# Tuning a minibinder against a Thauera Hpt domain

Target, an Hpt domain-containing protein from an unclassified Thauera: MAYDKPAHFDPEPLLDDLRGNAGVLASILAVYGPWHADTVSRLRASAAGTDSDATRRLAHTICGALSQFHARQAVALGRALESHCRDNPAGAARTAELIDALIIELEALKSEIEAYVEHHKT

Starting 63-residue minibinder: SKEEEEKIKRFIELMEDRVERVAASPSGSPARVELAKEFLRIIKENPDLLGVLLKFFKFIINQ

Predicted complex (target, then binder):
Amino acid sequence: MAYDKPAHFDPEPLLDDLRGNAGVLASILAVYGPWHADTVSRLRASAAGTDSDATRRLAHTICGALSQFHARQAVALGRALESHCRDNPAGAARTAELIDALIIELEALKSEIEAYVEHHKT
Amino acid sequence: SKEEEEKIKRFIELMEDRVERVAASPSGSPARVELAKEFLRIIKENPDLLGVLLKFFKFIINQ
Repeated sequence: MAYDKPAHFDPEPLLDDLRGNAGVLASILAVYGPWHADTVSRLRASAAGTDSDATRRLAHTICGALSQFHARQAVALGRALESHCRDNPAGAARTAELIDALIIELEALKSEIEAYVEHHKT
Repeated sequence: SKEEEEKIKRFIELMEDRVERVAASPSGSPARVELAKEFLRIIKENPDLLGVLLKFFKFIINQ
């Protein structure tokens, strides 16, 4: 069976940017684990708080970082969270829903990145 | 070339200084500092990819 392409990110544009250097790609993708742990922690703290502008700024940062991985689903959720915090700062229930959805997507992305790195291990 | 190598070395020194300043900052995140150090190691090992790698460094160290 051929290895299926990742569903949660697209490694090909990044590999092209790296001039085909798969070793560097693997090193960059390995940075995702510690980044993920820090980011989920910050999202959970944000969901427990009431500072909508801090949540908006966090969502913006997440989008910027994950755009580099071409993680379209996570970026879309981050944008939805950012827009919600900007447009409806008092909407705490919806903020929590979007944060939960984003965390679930970030966990799926982590698993898929780990599988990708393992499958292309040299 | 020697000129390109010196420019890369100077950029790396500036990035090291920035990481140290963030680490000393009361608002600095230890996790983000460790990420920045790890990514700086990748840059040092792959200086020909500096331009692409700086995109990732920017989002790790700057908000």

The site was a mostly helical surface on the target, with a hydrophobic core of L14, L18, V24, I28, V31, P34, W35 and F69. Target D17, R19 and Q68 formed one polar edge, and D38 and R42 another. The binder met this surface with its second and third helices and adjoining loops. All structures and binding effects here are a model's plausible estimates, not measurements.

## Step 1

Mutating the binder with S29→R, A31→Y and L35→F left predicted binding about the same. R29 formed a salt bridge with target D38 but sat near the like-charged R42. Y31 reached target P34 and W35, while F35 traded W35 for A30. Gains and losses may have cancelled, and the starting design remained the current lead.

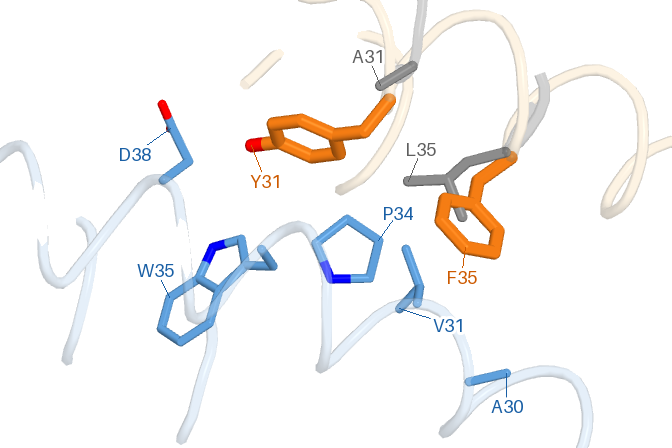
L35→F and A31→Y near target V31, P34, W35 and D38, with the old binder laid onto the new pose (old side chains gray, new orange, target blue). In every panel, a dashed line is a polar contact in that particular model; some don't hold up in repeat predictions, and the text doesn't count them.

## Step 2

I42→P, L53→F and F59→A made predicted binding much weaker. The original side chains had rested on target S27, I28 and G64/A65, respectively. The variant could not be placed reliably, but proline within helix 2 was a plausible culprit, since it breaks backbone hydrogen bonding.

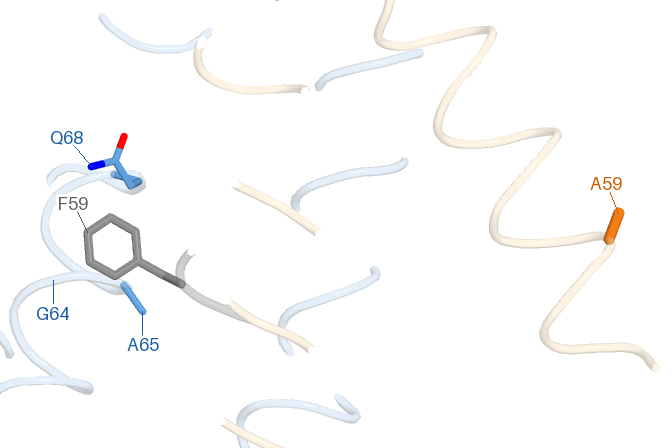
F59→A near target G64, A65 and Q68, with the variant laid onto the earlier pose.

## Step 3

For L49→I, V52→N and F56→M, the predicted effect was negative. Binder L49 and V52 had flanked target L18, and F56 had touched L14, I28, Q68 and F69. Polar asparagine may have suited this greasy patch poorly, though no dependable pose emerged to check.

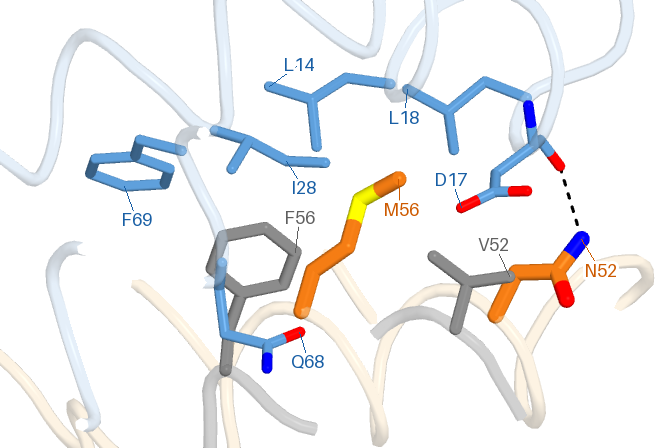
F56→M and V52→N near target L14, L18, I28 and F69.

## Step 4

F39→V, D48→W and F56→T were predicted to diminish binding sharply. The mutations shrank both phenylalanines that had touched target I28 and removed the acid paired with target R19. The resulting pose was uncertain, so lost hydrophobic packing was only a likely explanation.

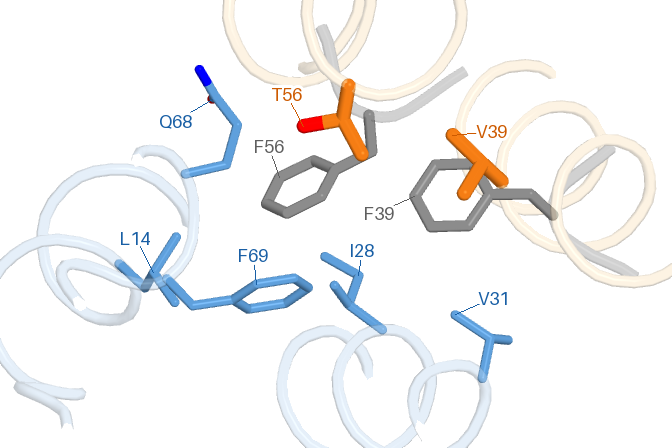
F56→T and F39→V near target L14, I28, V31 and F69.

## Step 5

With I42→M, V52→R and K55→S, predicted binding was far weaker. Arginine put a charge where valine had lain against target D17 and L18, and serine was probably too short to reach target Q68 as lysine had. Without a trustworthy pose, these possible costs could not be separated.

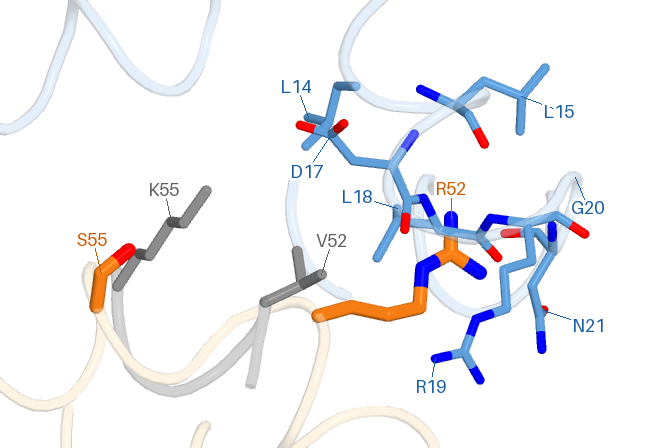
V52→R and K55→S near target D17, L18 and R19, with the variant laid onto the earlier pose.

## Step 6

L35→F, V52→Y and F56→L had a negative predicted effect, and the binder's placement was again unresolved. F35 had been tolerated in step 1, which cast suspicion on the other mutations. A tyrosine ring may have crowded target L18, where valine had fitted.

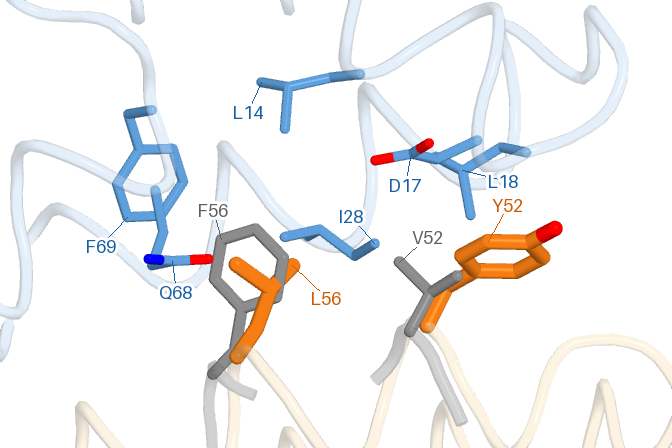
F56→L and V52→Y near target L14, D17, L18 and F69.

## Step 7

K55→R, F59→A and Q63→N were predicted to boost binding, and the variant became the current lead. Lysine had merely leaned on target Q68, whereas arginine's broad guanidinium group hydrogen-bonded to it and formed a salt bridge with target D17. N63 kept contact with target T61 but lost the hydrogen bond.

Binder A59 touched Q68 in place of G64 and A65, while binder I60 gained target W35, A65 and F69. Removing the ring may have let helix 3 settle closer. F59→A had also been in step 2, where its companions probably caused the damage.

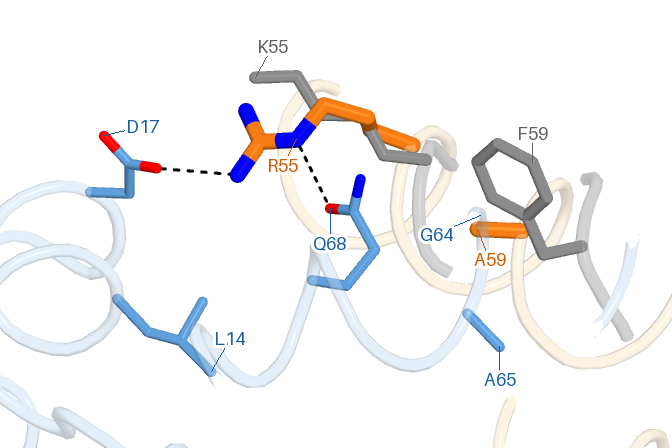
F59→A and K55→R near target D17, G64, A65 and Q68.

## Step 8

Predicted binding weakened with L35→E, F56→Y and I60→M, so the current lead stood. No convincing pose was found. Glutamate brought a charge to where leucine had covered target V31, P34 and W35, and tyrosine added a hydroxyl near target L14 and F69. Either polar group could have been costly to bury.

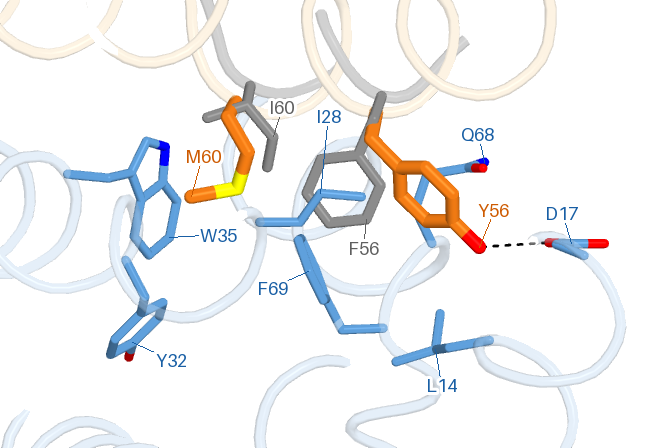
F56→Y and I60→M near target L14, I28, W35 and F69.

## Step 9

L35→V and F56→I gave stronger predicted binding and were carried forward. V35 kept all of leucine's partners, and I56 held target L14, I28 and Q68 while releasing F69. Binder L39's predecessor, F39, regained target I28, and binder I42 reached it too, although binder R32 lost its salt bridge to target D38.

The smaller branched side chains may have allowed a snugger fit. Methionine, threonine, leucine and tyrosine at 56 had always come with other mutations, so isoleucine's superiority was not established.

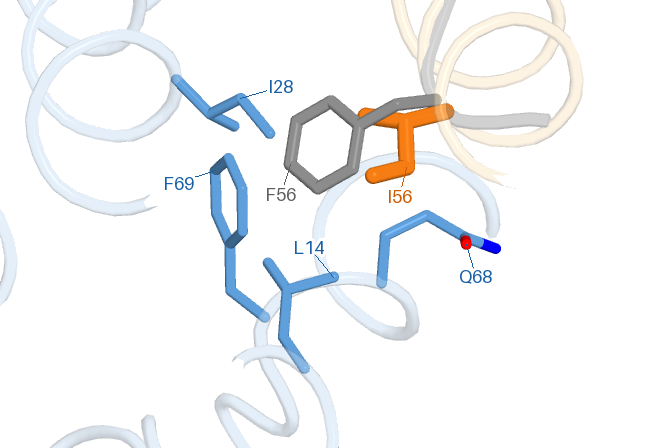
F56→I near target L14, I28, Q68 and F69.

## Step 10

The predicted effect of E38→M and F39→L was positive, and both joined the current lead. Binder E38 had only grazed target V31, but methionine lay across A30 and V31, plausibly a better match for that nonpolar surface. L39 kept V31 and gave up I28. Binder N63 also gained a hydrogen bond to the backbone of target T61.

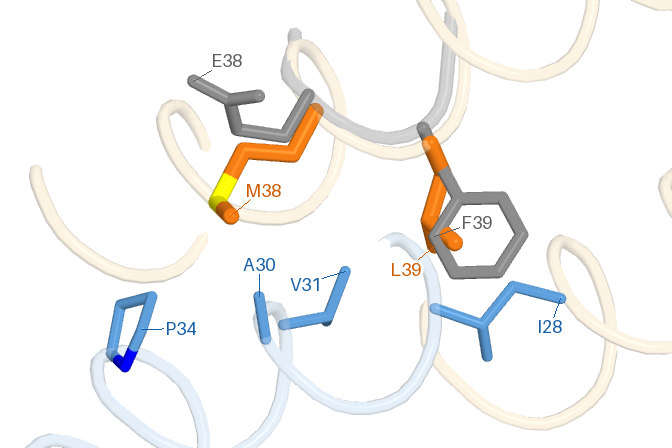
E38→M and F39→L near target I28, A30, V31 and P34.

## Step 11

S27→L, L49→I and I60→R weakened predicted binding considerably. Binder L49 had nestled against target L18, R19 and V24, whereas isoleucine only brushed L18 and V24, suggesting that shape mattered here. R60 moved from target A65 to W35, carrying a charge into the hydrophobic core, and L27 hardly reached target R42.

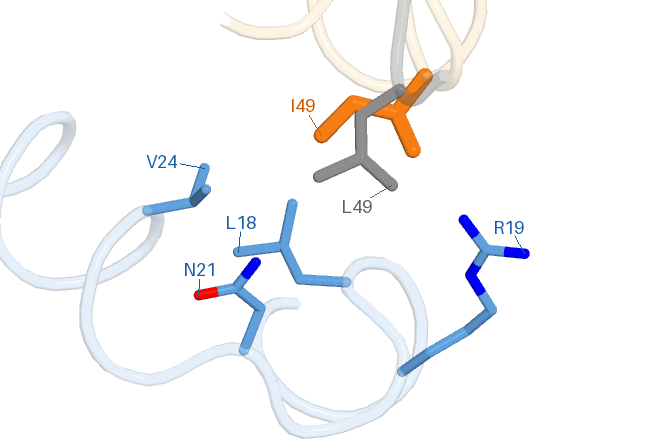
L49→I near target L18, R19 and V24.

## Step 12

A31→N, L49→K and L53→Y had a strongly negative predicted effect. N31 added target P34 and Y53 added target V24, but K49 retained only L18. Lysine probably covered that patch poorly and may have been repelled by target R19. The added contacts evidently did not compensate.

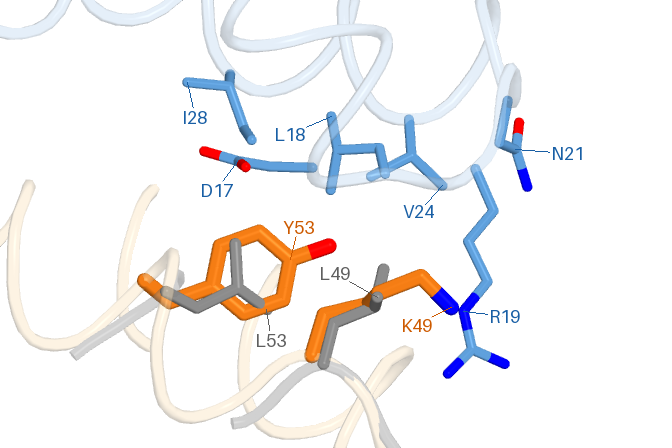
L49→K and L53→Y near target L18, R19, V24 and I28.

## Step 13

After R32→H, E34→S and L49→F, predicted binding was much weaker. Neither H32 nor S34 held a steady contact, and binder S29 lost its hydrogen bond to target D38. F49 turned up on target V31 and W35, well away from leucine's partners, suggesting that the whole binder had shifted.

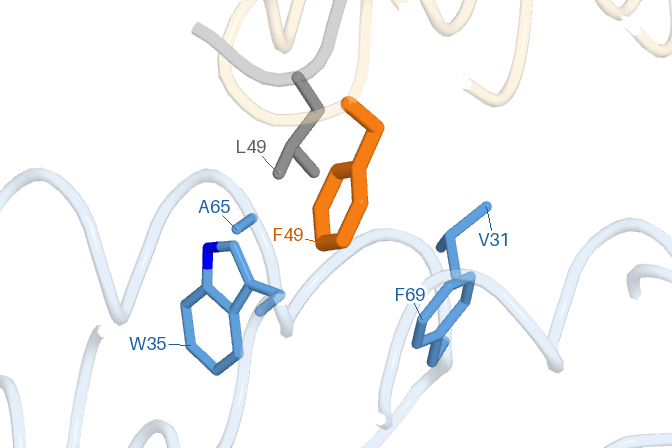
L49→F near target V31, W35 and F69, with the old binder laid onto the new pose.

## Step 14

G28→V, A31→D and I60→M were predicted to boost binding, giving a new current lead. Binder I60 had by then touched only target A65, while the longer, flexible methionine reached V31, W35 and F69. That fit suggested M60 had not been the problem in step 8.

Binder D31 spread from target D38 onto P34 and A37 despite the like charge, perhaps helped by binder R32 recovering its salt bridge to D38. V28 made no lasting contact.

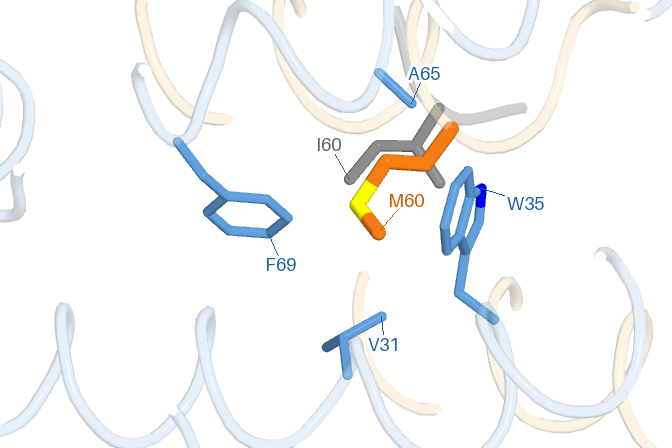
I60→M near target V31, W35, A65 and F69.

## Step 15

L39→G, D48→L and L53→R had a large negative effect on predicted binding, and were discarded. Glycine abandoned target V31 and may have loosened helix 2, while L48 lost a faint contact with target R19. R53 left target I28 and only skimmed D17 and L18. Binder R55 lost both polar bonds and V52 lost L18, consistent with helix 3 being displaced.

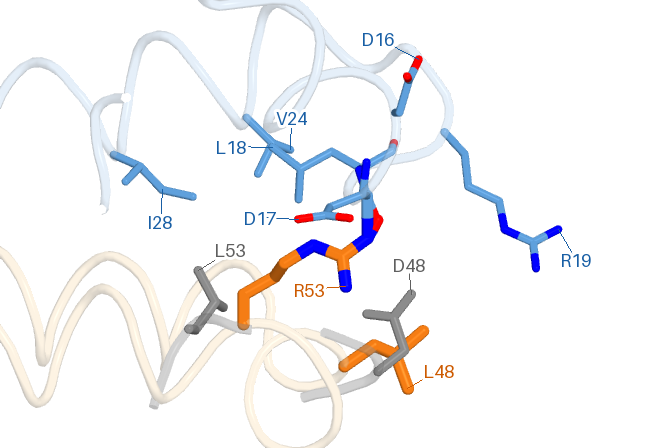
L53→R and D48→L near target D17, L18, R19 and I28.

## Step 16

With E13→K, S25→D and P30→A, predicted binding was stronger, and the mutations were kept. None of these binder positions touched the target steadily before or after, so contacts did not explain the gain. An effect on the binder's own fold or overall charge was possible.

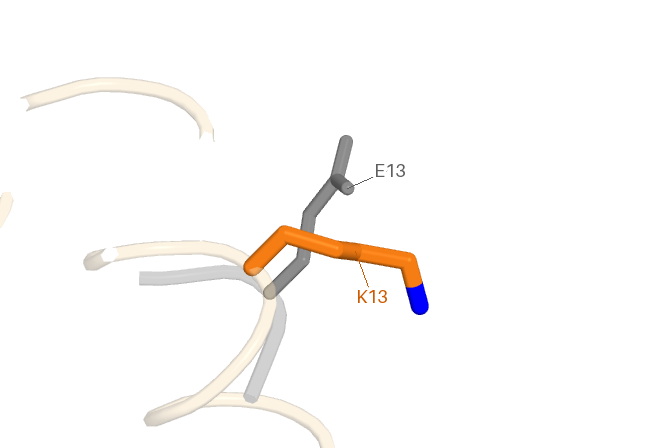
E13→K, with no target residue close enough to be drawn.

## What the target wants

The best design combined steps 7, 9, 10, 14 and 16, with a confidently modelled interface and far stronger predicted binding than the start.

Final sequence: SKEEEEKIKRFIKLMEDRVERVAADPSVSADRVEVAKMLLRIIKENPDLLGVLLRIFKAMINN

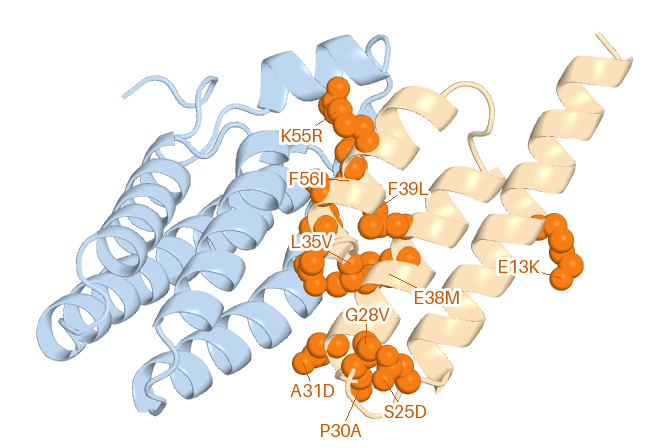
The final complex, with the target pale blue, the binder pale orange and side chains differing from the start as orange spheres.

The predictions favored aliphatic side chains across the core. Binder V35, M38 and L39 surrounded target V31, while I42, L53 and I56 covered target I28. Binder L49 and V52 held target L18, and M60 reached W35 and F69 beside a small A59. At the edges, the favored designs used binder R55 to bridge target D17 and Q68, and binder S29 and R32 to engage target D38.

Because mutations came in groups, individual preferences remain inferences. Still, the predictions argued against replacing binder L49 or V52, putting charges at 35, 53 or 60, adding aromatic bulk at 53, or placing proline or glycine in the middle of helix 2.